Target, a STAS/SEC14 domain-containing protein from an Anaerolineales bacterium: MKLIEGRNGYLYVEYSEPYQFNNLVDMMNEVLVVCETESYQKFLVNISNMTGKVAPMERFELAVKGASLFLYKGKYAVVYRKEEINRFAETVSVNRGLNARIFSDMDEAMKWLGVNKEQ

Starting design, a 71-residue minibinder: QSLLRFLVLPTGGAKAFVNDLKDMAKNGKKEDNRKAAQEMVDIVDRLKASGEKPTQADIDKVDDLDDSLNN

The predicted pose of the binder on its target:
Amino acid sequence: MKLIEGRNGYLYVEYSEPYQFNNLVDMMNEVLVVCETESYQKFLVNISNMTGKVAPMERFELAVKGASLFLYKGKYAVVYRKEEINRFAETVSVNRGLNARIFSDMDEAMKWLGVNKEQ
Amino acid sequence: QSLLRFLVLPTGGAKAFVNDLKDMAKNGKKEDNRKAAQEMVDIVDRLKASGEKPTQADIDKVDDLDDSLNN
Repeated sequence: MKLIEGRNGYLYVEYSEPYQFNNLVDMMNEVLVVCETESYQKFLVNISNMTGKVAPMERFELAVKGASLFLYKGKYAVVYRKEEINRFAETVSVNRGLNARIFSDMDEAMKWLGVNKEQ
Repeated sequence: QSLLRFLVLPTGGAKAFVNDLKDMAKNGKKEDNRKAAQEMVDIVDRLKASGEKPTQADIDKVDDLDDSLNN
């Protein structure tokens, strides 16, 4: 499943399919198109149900590309499986100025982002 | 493809990756991450300076060090 959905005060993005590099890049571009027609300052990216492993080189490339595409567009919380989280990817993004953080818990991600589930 | 074989290439991508590792080694918030990043940099620098091909032991060590950055 792939979903891009406007919510109260944030854009929700979900990718719950097997990992493929090009699919993640395509989703980034789809989010950019939404940002050109809608004004969002907060983004919640849920990849906690994505299956497969991200090779370290592709993890690096995705972090670099994400930072380049989304610089100055807002605040990003990413939710990923705890066993797959690598703190280097966060460093790569933050070193390039992206306001982003990776979490293993959806509630912690939403708290950091300053958003609530819909009412 | 092994991470170490990528990191020793004379490419811009490999260089950028190594530069970010050096930053984590110096400025990372967790001591274990700083140490692991520094060990990875030391292995890459040694291989580039000597011109030697990575051994399987080097490859495995770098993979283990990269995995440890999750903590």

The site is largely helical. The target presents a nonpolar patch made of Pro56, Met57, Phe60, Phe88 and Val92, with Arg59, Asn86, Arg87, Asn95 and Arg96 as polar neighbours. The binder meets it mainly with helix 2, helped by helix 1, helix 4 and the tail. All structures and binding changes here are predicted, and none has been measured. Each variant makes one replacement in the current lead, which begins as the starting design.

On this prediction, F17V would make binding weaker. The binder's Phe17, in helix 2, lies against the target's Phe60 and Phe88. Valine still touches both, but probably fills the space less well than an aromatic ring. Contacts shift elsewhere too, with the binder's Asp20 losing Phe88 and its Asn70 losing a hydrogen bond to Asn86.

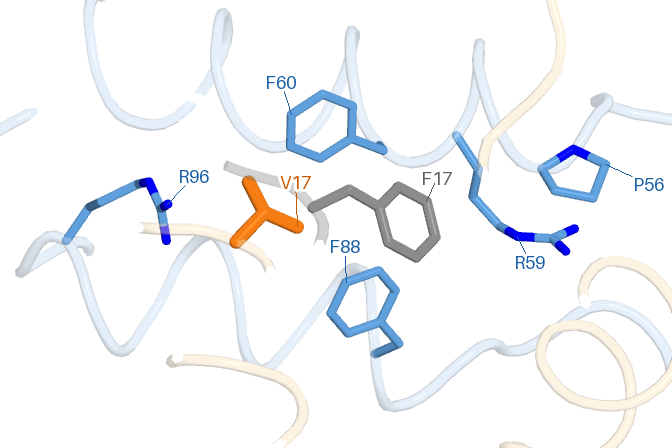
F17V near the target's Phe60 and Phe88, with the old side chain in gray, the new one in orange and target residues in blue. Here and below, any dashes link polar atoms that lie close in one sampled model; some don't hold up in repeat predictions, and the text doesn't count them.

Predicted binding by the D23P variant trails that of the current lead. Asp23, also in helix 2, hydrogen bonds to the target's Asn95, which proline only grazes. Proline also lacks the backbone NH that a helix needs, so the cost may be partly structural.

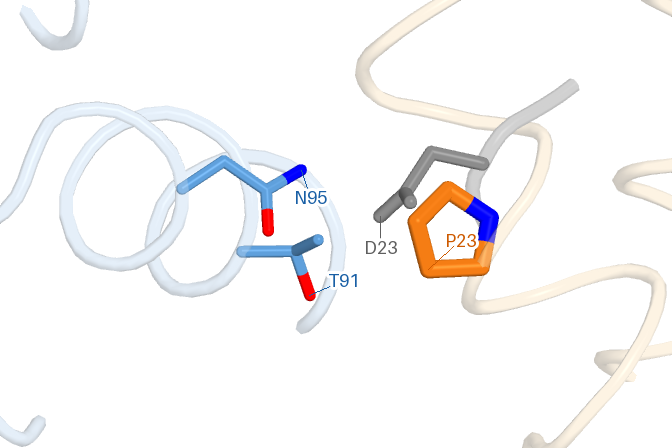
D23P with the target's Thr91 and Asn95.

The expected effect of D66L is that binding gets weaker. Asp66, in binder helix 4, rests on the target's Pro56 and forms a salt bridge with Arg59. Leucine keeps the Pro56 contact but cannot pair with a charge, which plausibly accounts for the loss.

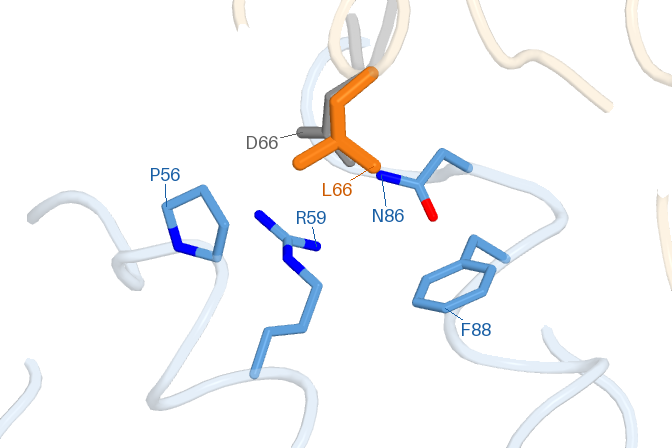
D66L with the target's Pro56, Arg59, Asn86 and Phe88.

In the model, D20E would make binding much weaker. Asp20, in binder helix 2, touches the target's Phe88 and Val92, hydrogen bonds to Asn95 and forms a salt bridge with Arg96. Glutamate drops the hydrogen bond, keeps the rest and reaches Phe60. That hardly explains so large a penalty, though the longer acid may fit awkwardly beside the aromatic rings.

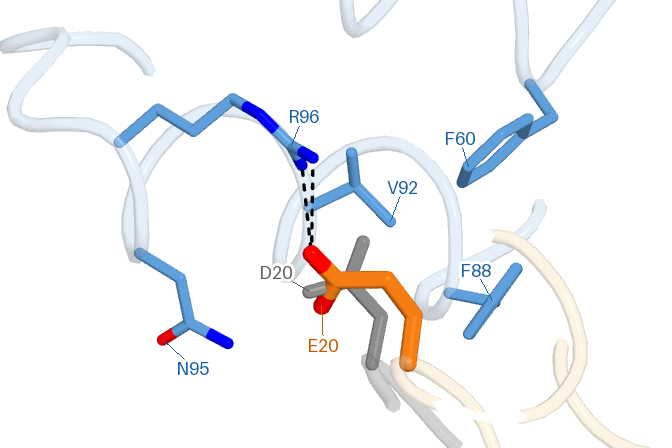
D20E among the target's Phe60, Phe88, Val92, Asn95 and Arg96.

The M24V variant is predicted to fall behind the current lead. Both side chains meet the target's Phe88 from helix 2, so the contacts offer no explanation. Valine is shorter and branches at its beta carbon, which may suit both the ring and the helix less well.

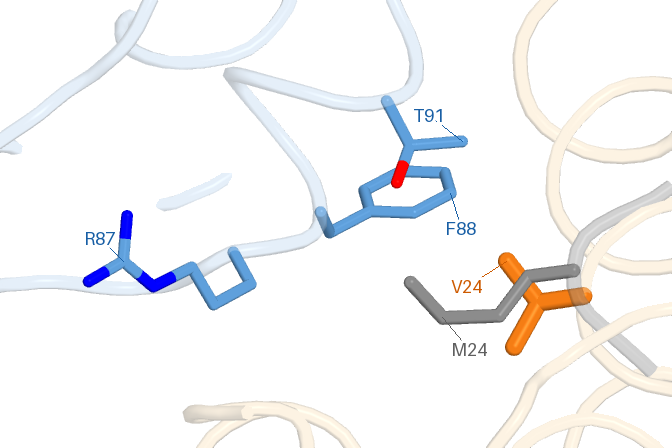
M24V with the target's Arg87, Phe88 and Thr91.

The computed effect of G13L is that binding gets stronger. Gly13, in binder helix 2, scarcely reaches the target's Phe60, whereas leucine settles against both Phe60 and Glu61. It probably covers surface that glycine leaves open, and leucine is also the better helix former. This variant becomes the current lead.

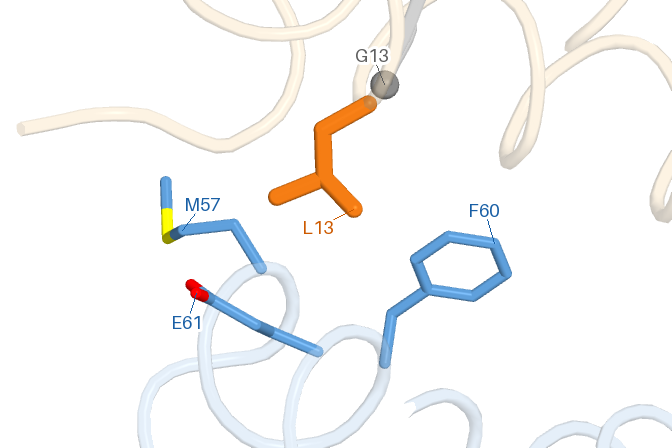
G13L with the target's Met57, Phe60 and Glu61.

On this prediction, L21V would weaken binding substantially. Leu21, in binder helix 2, leans on the target's Phe88, and so does valine. The contacts alone don't account for the drop, but a shorter, beta-branched side chain could loosen the fit around that ring or unsettle the helix.

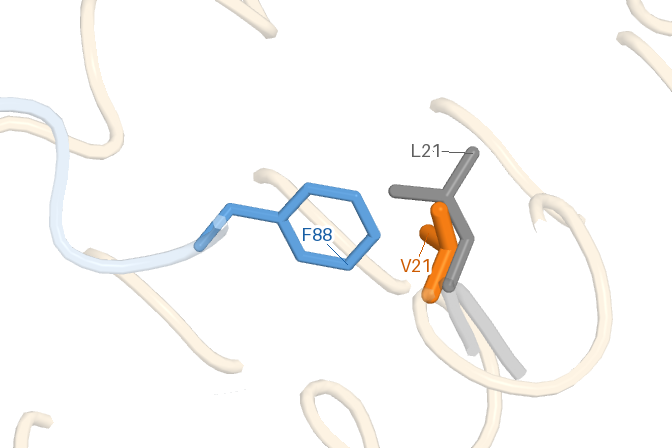
L21V beside the target's Phe88.

Modelled binding by the N70Q variant falls short of the current lead's. Asn70, in the binder's tail, touches the target's Ile85 and Asn86 and hydrogen bonds to the latter. Glutamine merely touches Asn86. The amide is the same, so the extra methylene seems to carry it out of position.

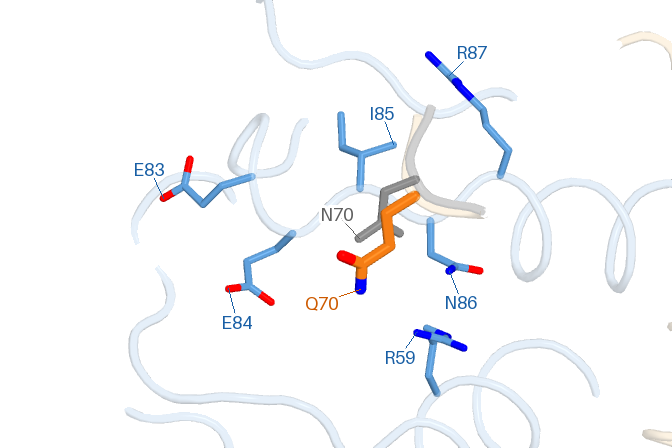
N70Q near the target's Ile85, Asn86 and Arg87.

The expected result of D23Y is weaker binding. Tyrosine lies across the target's Thr91 and Asn95, and the binder's Met24 picks up Arg87, but the hydrogen bond to Asn95 disappears. Proline loses that bond too, which suggests that it matters more here than added surface does.

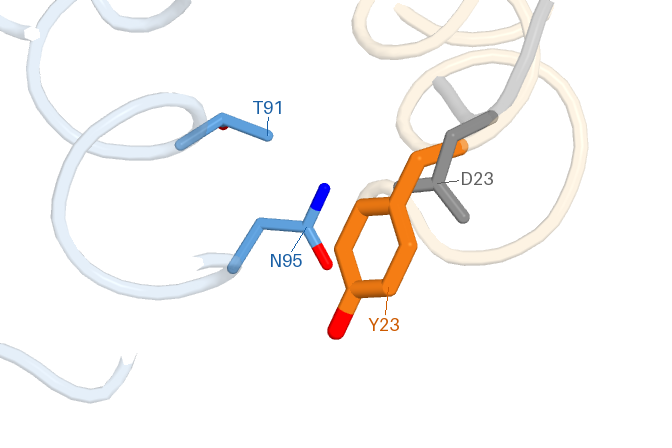
D23Y with the target's Thr91 and Asn95.

By the calculation, L69M would make binding weaker. Leu69, in binder helix 4, touches the target's Phe88, and its backbone hydrogen bonds to the backbone of Arg87. Methionine preserves both, leaving the result unexplained, although a more flexible side chain may cost more to hold in place.

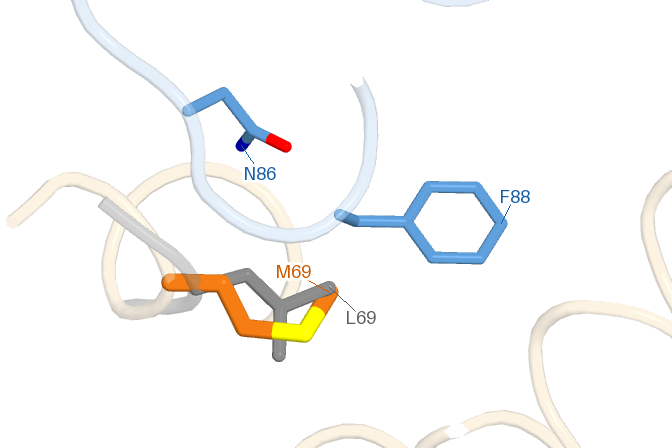
L69M with the target's Asn86 and Phe88.

The D66L variant, now built on the design carrying Leu13, is predicted to trail the current lead. Leucine touches the target's Phe88 as well as Pro56 this time, but again gives up the Arg59 salt bridge. The binder's Leu69 and Asn70 also lose their hydrogen bonds to Arg87 and Asn86. Extra nonpolar contact apparently cannot make up for those polar links.

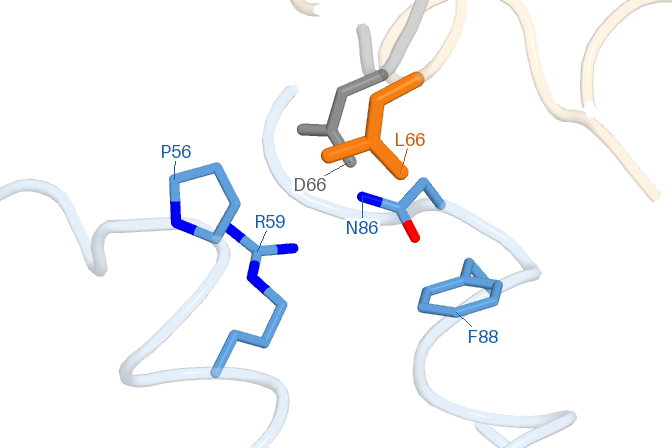
D66L in the Leu13 background, with the target's Pro56, Arg59, Asn86 and Phe88.

The computed effect of D20Y is that binding gets far weaker. In the current lead, Asp20 fits against the target's Phe60, Phe88 and Val92 while pairing with Arg96. The tyrosine variant yields no reliable bound structure, so its contacts are unknown. Taken with D20E, it suggests that this position has little room for anything larger than aspartate.

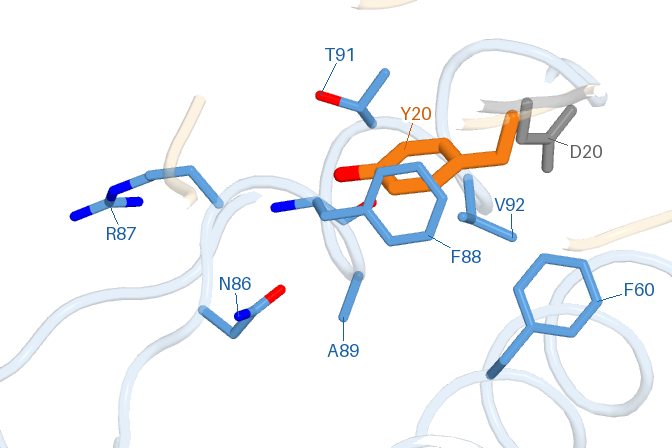
The D20Y variant laid onto the earlier design's pose, with the target's Phe60, Phe88, Thr91 and Val92.

On this prediction, F17E would make binding much weaker. Here too the binder cannot be placed with confidence. The replacement removes the ring that meets the target's Phe60 and Phe88, and burying a carboxylate there would presumably mean shedding its water for little return.

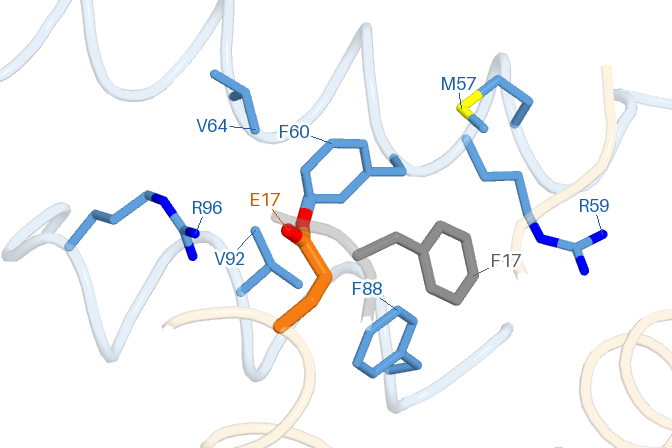
F17E with the target's Phe60, Phe88 and Val92.

Predicted binding by the N33D variant surpasses that of the current lead. Asn33, in binder helix 3, only brushes the target's Arg87, while aspartate forms a salt bridge with it. The binder's Ser68 and Asn70 gain hydrogen bonds to Arg87, and Asn71 gains a backbone one to Ile85, although some packing is lost, including Leu69 against Phe88. The new charge pair is the probable driver, and this variant becomes the current lead.

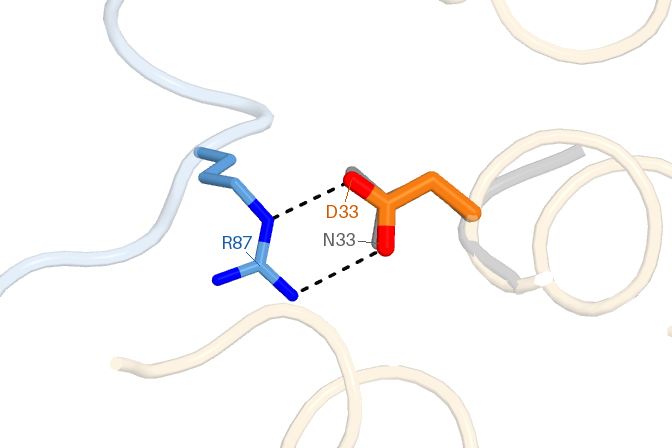
N33D beside the target's Arg87.

The expected effect of F17I is a large loss of binding. Isoleucine touches the target's Phe60 and Phe88 and adds Val92, but the binder's Leu13, Ala16 and Asp20 all lose Phe60, which Leu3 and Phe6 now meet. The ring at position 17 may be what seats helix 2 against that residue.

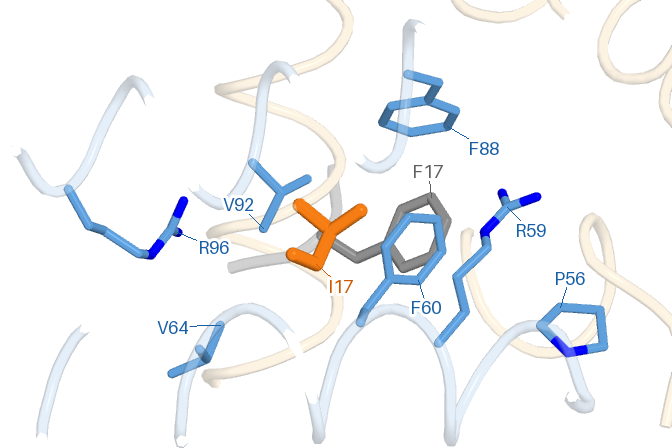
F17I among the target's Phe60, Phe88 and Val92.

In the model, L69Y would make binding stronger. In the current lead, Leu69 contributes only its backbone hydrogen bond to the target's Arg87. Tyrosine keeps it, adds further hydrogen bonding to Arg87, and lies against both Arg87 and Phe88. A broad, rigid ring may cover these two in a way that leucine and methionine cannot. Despite losses elsewhere, including the bond from the binder's Asn70 to Arg87, this variant becomes the current lead.

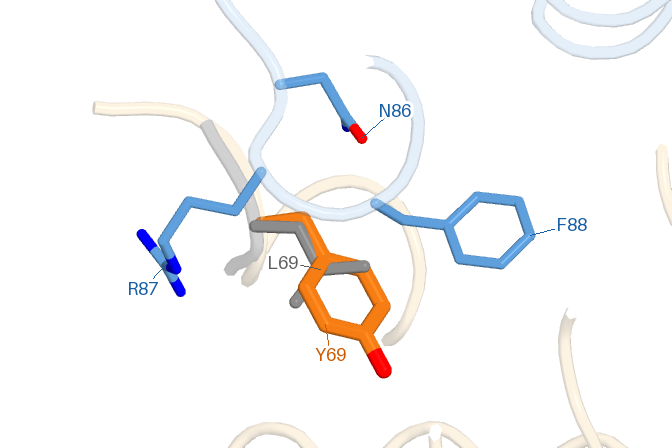
L69Y with the target's Asn86, Arg87 and Phe88.

Computed binding by the F17L variant lags far behind that of the current lead. Leucine holds on to the target's Phe60 but trades Phe88 for Val92, and the binder's Leu13 comes away from Phe60 and Glu61. Even with Asp20 regaining its hydrogen bond to Asn95, being hydrophobic does not seem to be enough at position 17.

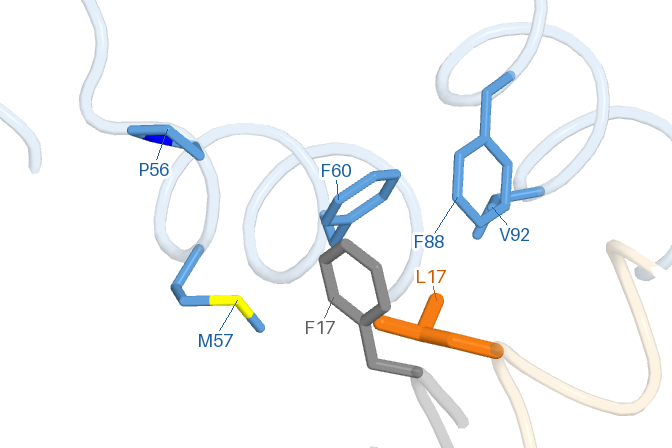
F17L with the target's Phe60, Phe88 and Val92.

The predicted effect of F17H is that binding gets much weaker. Histidine touches the target's Phe60 and Phe88 just as phenylalanine does, but the binder's Asp66 loses Pro56 and a hydrogen bond to Asn86, and Tyr69 loses its packing against Arg87. A smaller, more polar ring appears to be a poor substitute in this nonpolar spot.

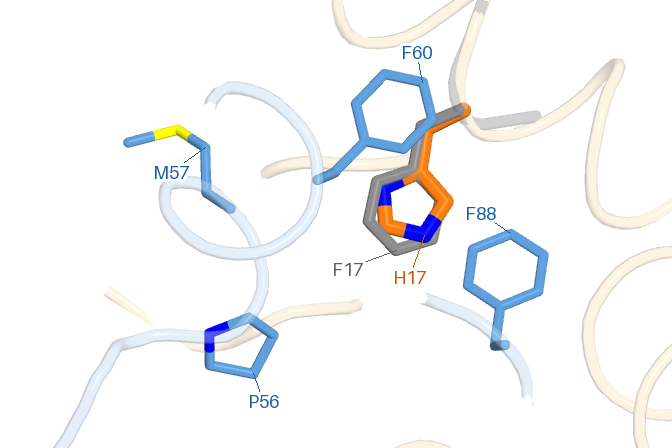
F17H with the target's Pro56, Met57, Phe60 and Phe88.

The best design overall carries G13L, N33D and L69Y. It has a confidently modelled interface and is predicted to bind far better than the starting design.

Final sequence: QSLLRFLVLPTGLAKAFVNDLKDMAKNGKKEDDRKAAQEMVDIVDRLKASGEKPTQADIDKVDDLDDSYNN

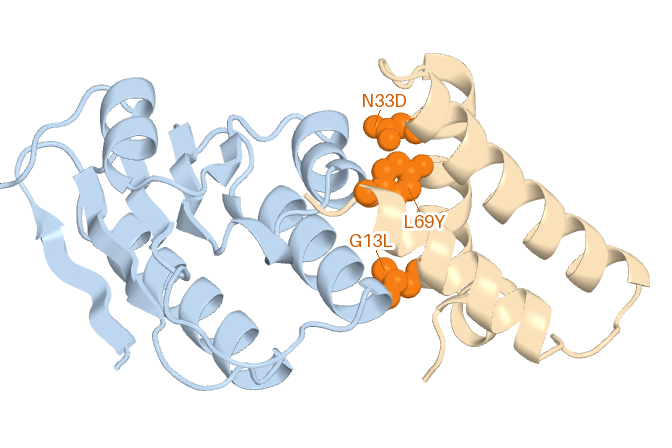
The whole final complex, with the target in pale blue, the binder in pale orange and the side chains that differ from the start as orange spheres.

The predictions favor close nonpolar coverage of the target's Phe60 and Phe88. On the binder, that means phenylalanine at 17, where aliphatic, acidic and histidine replacements all fare worse, along with leucine at 13 and 21 and methionine at 24. Tyrosine at 69 extends that coverage across Phe88 and Arg87.

Around this core, they favor short polar side chains, each matched to a partner on the target: Asp20 with Arg96, Asp33 with Arg87, Asp66 with Arg59, Asp23 with Asn95, and Asn70 with Asn86. They argue against shrinking the core side chains to valine, putting proline into helix 2, lengthening the residues at 20 or 70, and trading a salt bridge or hydrogen bond for more nonpolar contact.